Substitutions in a nanobody against a galactitol transporter subunit

The target was PTS galactitol transporter subunit IIB, from Bacillota: MKRIMIICGAGHATSTVVRTKVESWLKKEGLTNEVEVMQSSISAQTKDIAEGKYDIVISTTQVPESIKDKVIMGLGLLTGFGTEQVFAQVKERLGK

The binder began as this nanobody: QLQLVESGGGLVQPGGSLRLSCEASGFTFIDYHLGWYRQAPGKQRELVAFIDDEGATFYADSVKGRFTISRDNAKNTVYLQMNSLRPEDTAIYYCAALYVEGVHVYHYWGKGTPVTVSS

Co-folded model of the target and the binder:
């Protein structure tokens, strides 16, 4: 079971939209039984992300430089610009 | 009716600065996420900077450290301070407002303000 963590700043509204779009995409790709989707804040998760505890991390907010290489910047899923690039990165990291 | 009006664009030399403003009307501004996007000739429109309803910001890698987005909720205005401008920043700059209700996202756009960076 692969784990996708979706992180946000203090509020959750933007990451909830992003989570819904990720879940819809997973259903379209036939991956819903292979992936668990979680949602949290950047402040709660920075250490665990740095330690590599998630298979995929998608953020709707800027992240510390220390974890930048581990994070897909996913604001495009909210705004509609760059959606294909986000999902291409997710698919690559799932080995699909 | 919701309206977004950009201003502050123009011609500037490389290394110069501009401040874009986007004045909003017809909605409860504090409930909206705001963003600046740009479209250069022959290129796709891209996100430049984003600020959510709580003030958290996001920047495209190409503008980090040079551009600053801010909002003034008392004036219903979102700003983009653009410093250290480069010819590659030449584009039409668009203001956008996003409203999130449950899982739905509603998008509203300004008409754009042109920025030209050249000698």
């Amino acid at each position: 079971m692969k784990r996708i963590m979706i992180i946000c700043g203090a509020g959750h509204a933007t990451s909830t939209v992003v989570r819904t779009k990720v879940e819809s995409w997973l259903k379209k790709e036939g991956l819903t039984n292979e992936v668990e989707v979680m949602q949290s804040s950047i402040s709660a998760q920075t250490k665990d992300i740095a330690e590599g505890k998630y298979d995929i991390v998608i953020s709707t907010t800027q992240v510390p430089e220390s974890i930048k290489d581990k994070v897909i910047m996913g604001l495009g899923l909210l705004t509609g610009f760059g959606t294909e690039q986000v999902f291409a990165q997710v698919k690559e990291r799932l080995g699909k | 009716q919701l309206q977004l009006v950009e201003s502050g664009g123009g011609l500037v030399q490389p290394g110069g600065s501009l401040r874009l403003s986007c004045e909003a009307s017809g909605f409860t501004f504090i409930d909206y996420h705001l963003g600046w996007y740009r479209q250069a000739p022959g290129k796709q429109r891209e996100l430049v900077a984003f600020i959510d309803d709580e003030g958290a910001t996001f920047y495209a890698d190409s503008v980090k450290g040079r551009f600053t987005i801010s909002r003034d909720n008392a004036k219903n205005t979102v700003y983009l301070q653009m410093n250290s401008l480069r010819p590659e920043d030449t584009a039409i700059y668009y203001c956008a407002a996003l409203y999130v209700e449950g899982v739905h996202v509603y998008h509203y756009w300004g008409k754009g303000t042109p920025v030209t960076v050249s000698s």

The site combined target helix residues, including A13, T14, V17, L75, L78 and T79, with loop residues such as A10, Q62, M73 and F81. Numbering is sequential along each chain rather than by an antibody scheme, and every substitution was in the binder. All structures and outcomes were computed from models of the interface, not measured.

Round 1 tried H107F in CDR3, where histidine rested against target T79. Predicted binding dropped, and the starting sequence remained the working design. The variant could not be placed reliably on the target, so no contacts explained the loss.

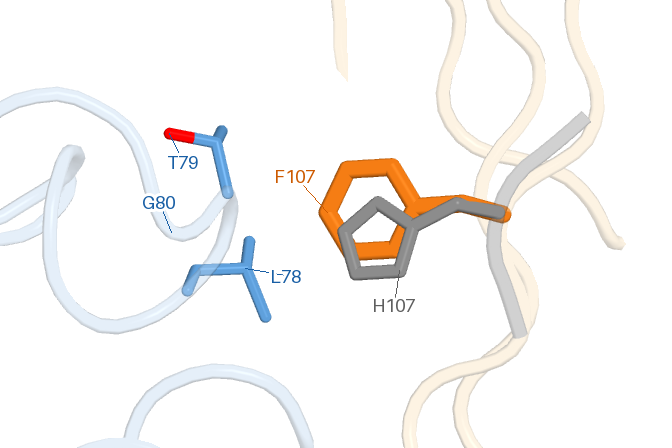
H107F near target L78, T79 and G80, with the old side chain gray, the new one orange and target residues blue. Throughout, dashed lines are the polar contacts of just the one model drawn; the description keeps to bonds found in a majority of the models.

Round 2 made F50E+F58L in CDR2. F50 lay against target L75, L78 and T79, and F58 against target M73 and L75. The modelled interaction was weaker than the working design's, with no dependable pose. A charge beside leucines was plausibly costly, though neither substitution was tested alone.

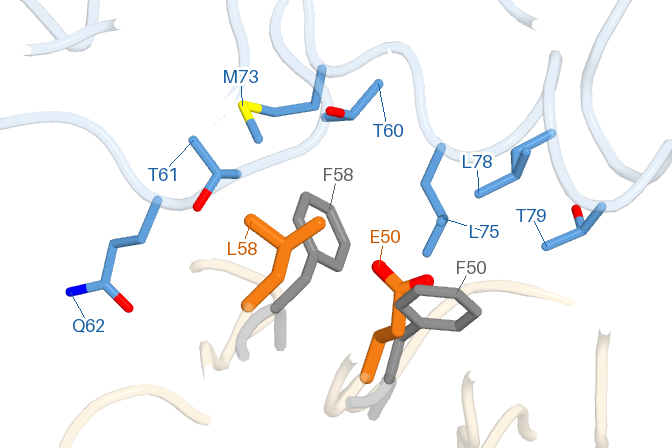
F50E+F58L with target T60, T61, Q62, M73, L75, L78 and T79.

Round 3 combined H33T+V105T. H33 in CDR1 touched target T14, and V105 in CDR3 touched target V17 and L78. The computation gave weaker binding and left the placement uncertain. Shortening H33 or bringing a hydroxyl into valine's nonpolar surroundings could have been responsible.

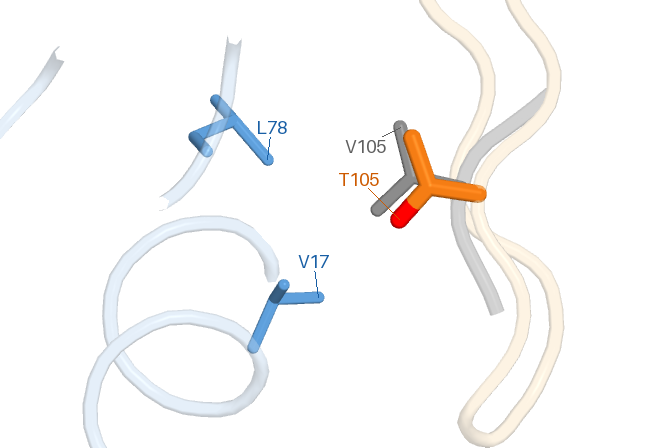
V105T, laid onto the earlier design's pose, with target V17 and L78.

Round 4 tried F50Y+G102L. F50 covered target L75, L78 and T79, while G102 in CDR3 grazed target V17. Predicted binding stayed about level, and the pair was not kept. Y50 retained target L75 and T79, and L102 only brushed target A13, T16 and V17. Binder Y59 lost its backbone hydrogen bond to target Q62, and H107 its contact with target T79. Retaining an aromatic ring may have made these shifts tolerable.

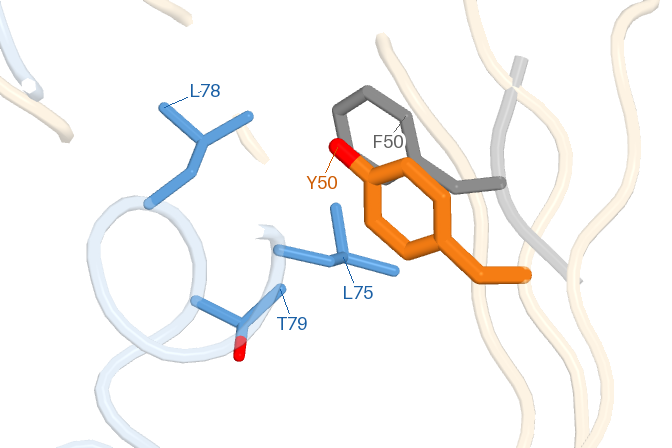
F50Y with target L75, L78 and T79.

Round 5 replaced the histidine against target T79 through H107M. The binder's predicted interaction was weaker than the working design's. No trustworthy pose emerged, but methionine, like phenylalanine, lacks histidine's polar nitrogens, hinting that polarity mattered here.

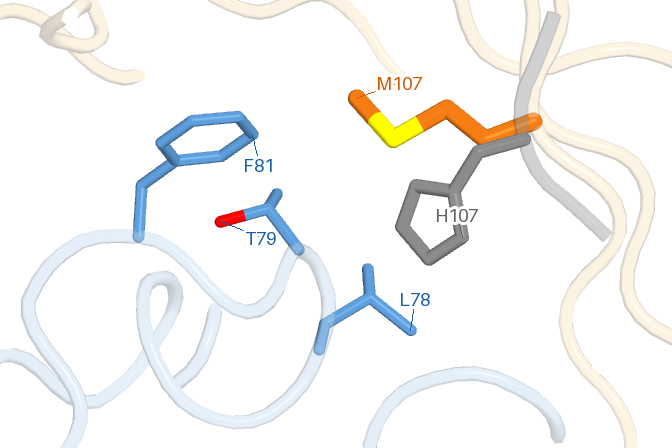
H107M with target L78, T79 and F81.

Round 6 made I30R+D31G at CDR1 positions without consistent target contact. Computed binding was essentially unaltered, and the working design stood. The new residues did not engage the target either, which probably explains why the change in charge mattered little.

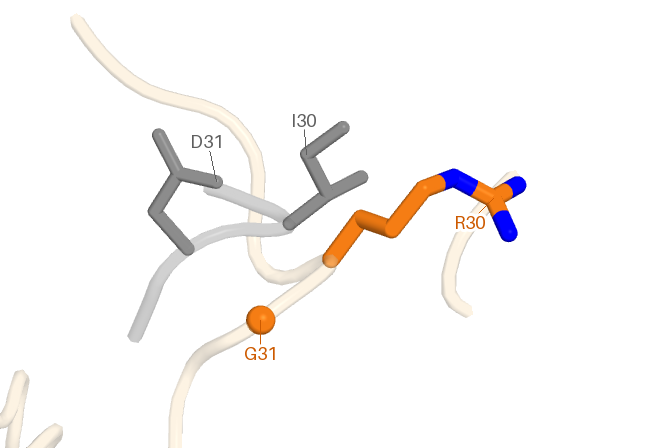
I30R+D31G, with no target residue near enough to draw.

Round 7 combined E54Q+H107Q. E54 in CDR2 hydrogen-bonded to the backbone of target G11, and H107 leaned on target T79. Predicted binding rose, and this became the working design. Q54 gave up its bond, but Q107 both touched target T79 and hydrogen-bonded to its backbone, a role suited to glutamine's flexible amide. Binder K64 gained a salt bridge to target E65, V100 reached target A13, and W109 met target T79 as F50 left it. The new hydrogen bond plausibly helped, although the credit belongs to the pair.

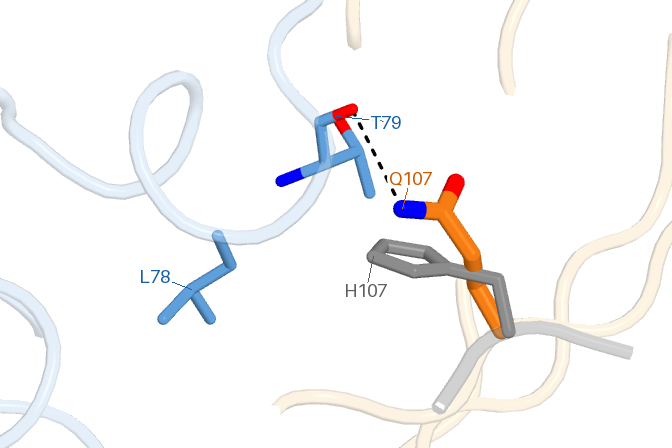
H107Q with target L78 and T79.

Round 8 tried F58N, replacing a ring that now spanned target Q62, M73 and L75. The modelled interaction roughly matched the working design's, and F58 stayed. N58 touched only target L75, and the salt bridges to target E65 and K68 disappeared along with Q107's hydrogen bond. New contacts from Q54 to target A10 and from V100 to target V17 may have compensated.

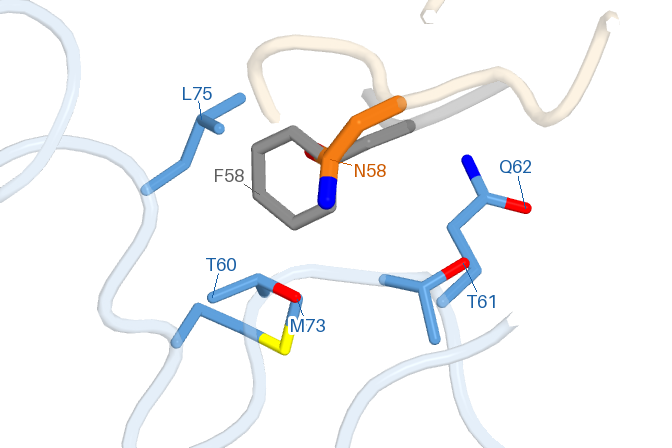
F58N with target T60, T61, Q62, M73 and L75.

Round 9 made H33F+Q107F, changing the histidine on target T14 and the glutamine bonded to target T79. Computed binding was far weaker, with no reliable pose. Phenylalanine cannot supply glutamine's hydrogen bond, a likely cost, though H33F may also have contributed.

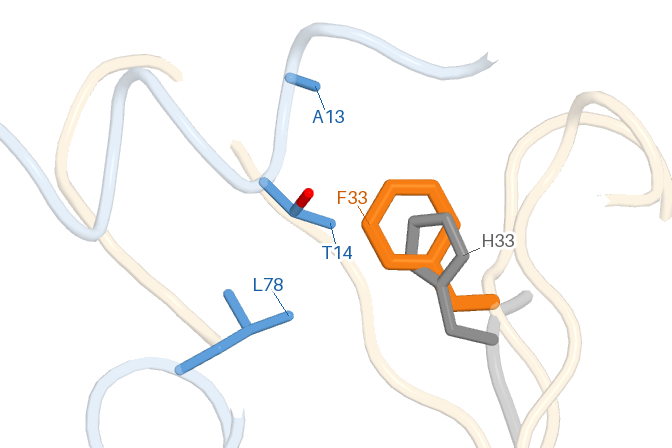
H33F with target A13, T14 and L78.

Round 10 tried G102P+V105I. G102 skimmed target V17, and V105 sat against target V17 and L78. Predicted binding fell, and the binder's placement was unresolved. Proline may have constrained the loop, or isoleucine may have crowded the contact.

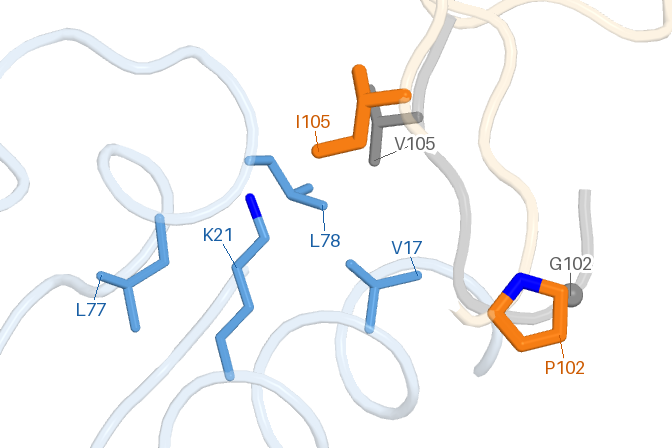
G102P+V105I with target V17, K21, L77 and L78.

Round 11 combined F50L+Q107H. F50 contacted target L75 and L78, and Q107 bonded to target T79. With these substitutions, the predicted interaction was far weaker than the working design's. No pose was dependable, but losing the broad ring, the amide's bond or both offered a plausible reason.

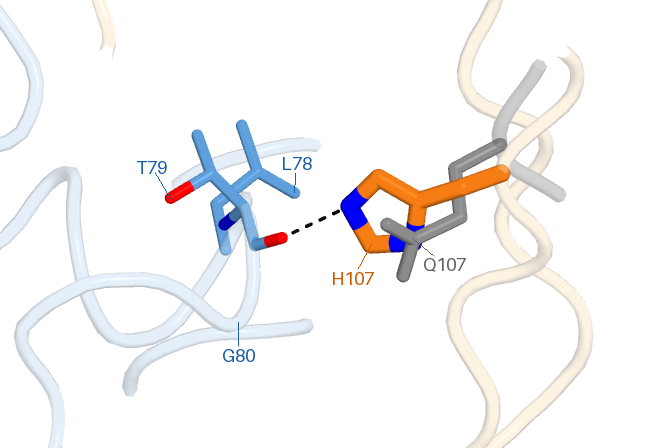
Q107H with target L78, T79 and G80.

Round 12 made A56D+V100I. A56 in CDR2 had no lasting contact, and V100 in CDR3 touched target A13. The computation gave far tighter binding, and both substitutions entered the working design. D56 hydrogen-bonded to the backbone of target A10, while I100 spread across target A13, T14 and V17. A carboxylate can accept a bond from a backbone NH, and isoleucine's extra carbon extends its reach along a helix, so both may have helped.

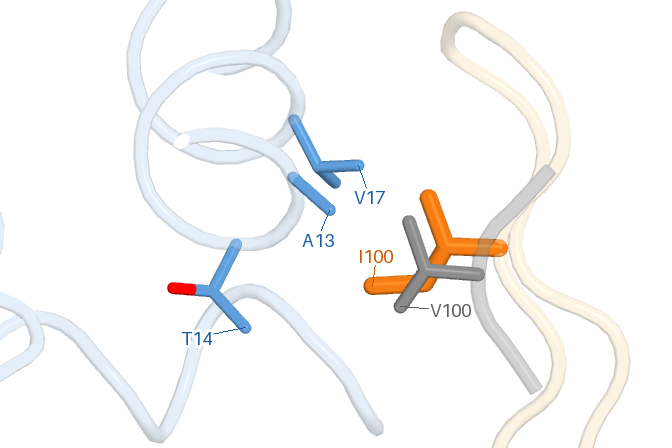
V100I with target A13, T14 and V17.

Round 13 tried I100V+E101D. I100 covered target A13, T14 and V17, while its neighbor E101 had no regular partner. Predicted binding dropped. V100 reached only target A13 and D101 remained unengaged, suggesting that isoleucine's wider coverage mattered, though an indirect effect of E101D was possible.

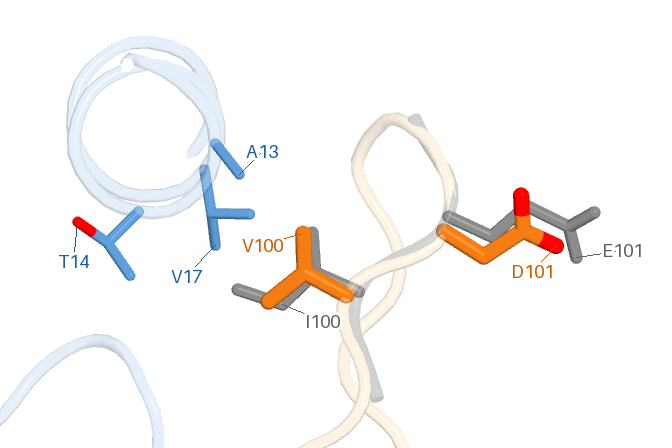
I100V+E101D with target A13, T14 and V17.

Round 14 made I100V+V105R. I100 lay along target A13, T14 and V17, and V105 now rested on target V17 alone. The modelled interaction was far weaker than the working design's, without a settled pose. The loss exceeded that of round 13, which shared I100V, so a long, charged arginine probably suited this nonpolar spot poorly.

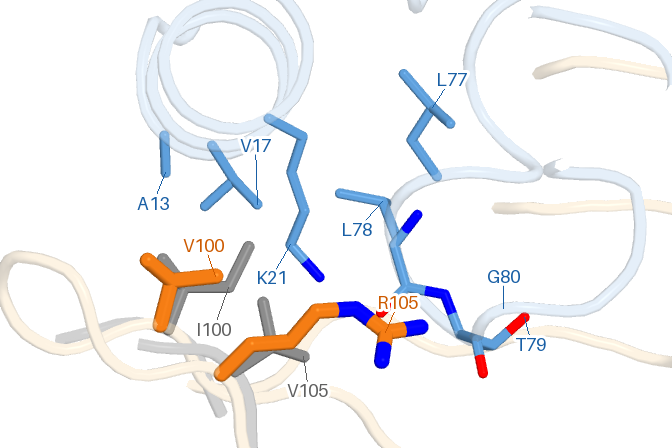
I100V+V105R, laid onto the earlier design's pose, with target A13, V17, K21 and L77 to G80.

Round 15 combined F58A+Q107F. F58 covered target Q62, M73 and L75, and Q107 bonded to target T79. Computed binding was far weaker. A58 touched only target T61, which D56 also reached. F107 met target T79 without a hydrogen bond, and binder L98 and W109 lost contact with that threonine. Since round 8 had tolerated losing both the ring and the bond, the wider disruption around target T79 or alanine's small size may have mattered.

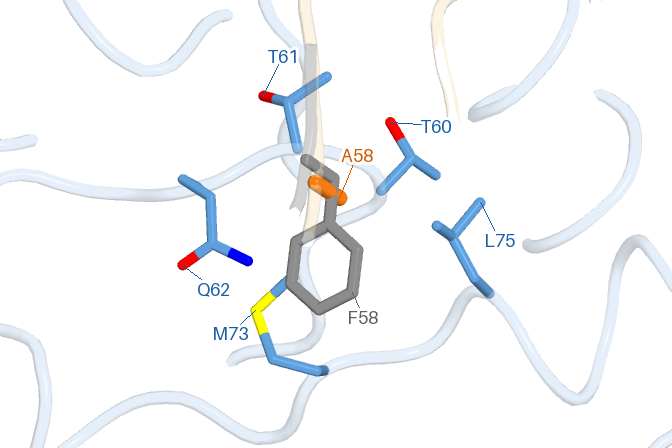
F58A with target T60, T61, Q62, M73 and L75.

Round 16 tried Y59H in CDR2, where tyrosine's backbone hydrogen-bonded to target Q62. Predicted binding rose, and the substitution was kept. H59 made the same backbone bond, so the contacts did not explain the gain.

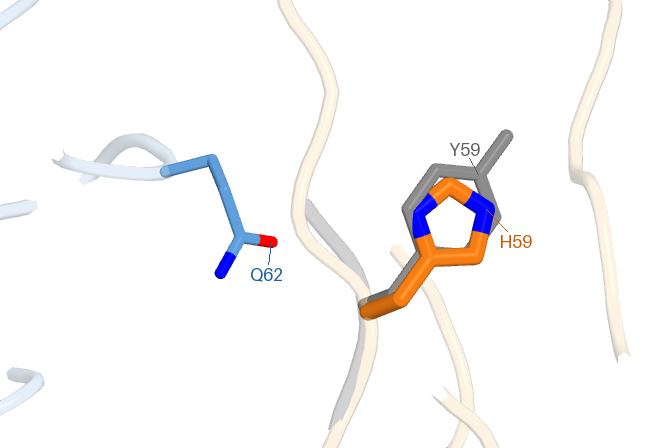
Y59H with target Q62.

The best design carried E54Q+A56D+Y59H+V100I+H107Q. Its interface was confidently modelled, and it was predicted to bind far better than the start.

Its sequence was: QLQLVESGGGLVQPGGSLRLSCEASGFTFIDYHLGWYRQAPGKQRELVAFIDDQGDTFHADSVKGRFTISRDNAKNTVYLQMNSLRPEDTAIYYCAALYIEGVHVYQYWGKGTPVTVSS

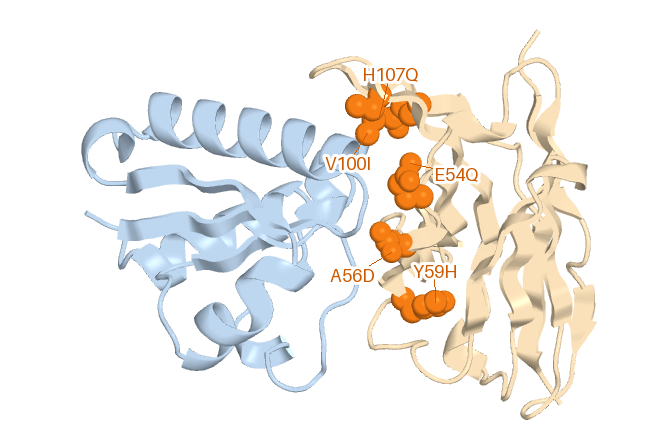
The final complex, with the target pale blue, the binder pale orange and side chains differing from the start as orange spheres.

Against this target, the predictions favored nonpolar coverage supported by hydrogen bonds to the target's backbone. Binder L47, F50, F58 and L98 covered the patch formed by target M73, L75 and L78, while framework Y37, R45 and W109 surrounded target F81. Binder position 50 appeared to prefer an aromatic ring, whereas 58 tolerated asparagine. Along the target helix bearing A13, T14 and V17, the favored binder residues were histidine at 33, isoleucine at 100 and a compact valine at 105.

Among polar contacts, the predictions favored binder Q107 and D56 reaching the backbones of target T79 and A10, respectively. Binder T57 and H59 bonded through their own backbones to target Q62, and binder D61 and K64 formed salt bridges with target K68 and E65. The predictions disfavored phenylalanine or methionine at binder position 107. Less certainly, because these changes came in pairs, they also disfavored removing the ring at 50, replacing H33, shortening I100, or putting a polar or larger side chain at 105.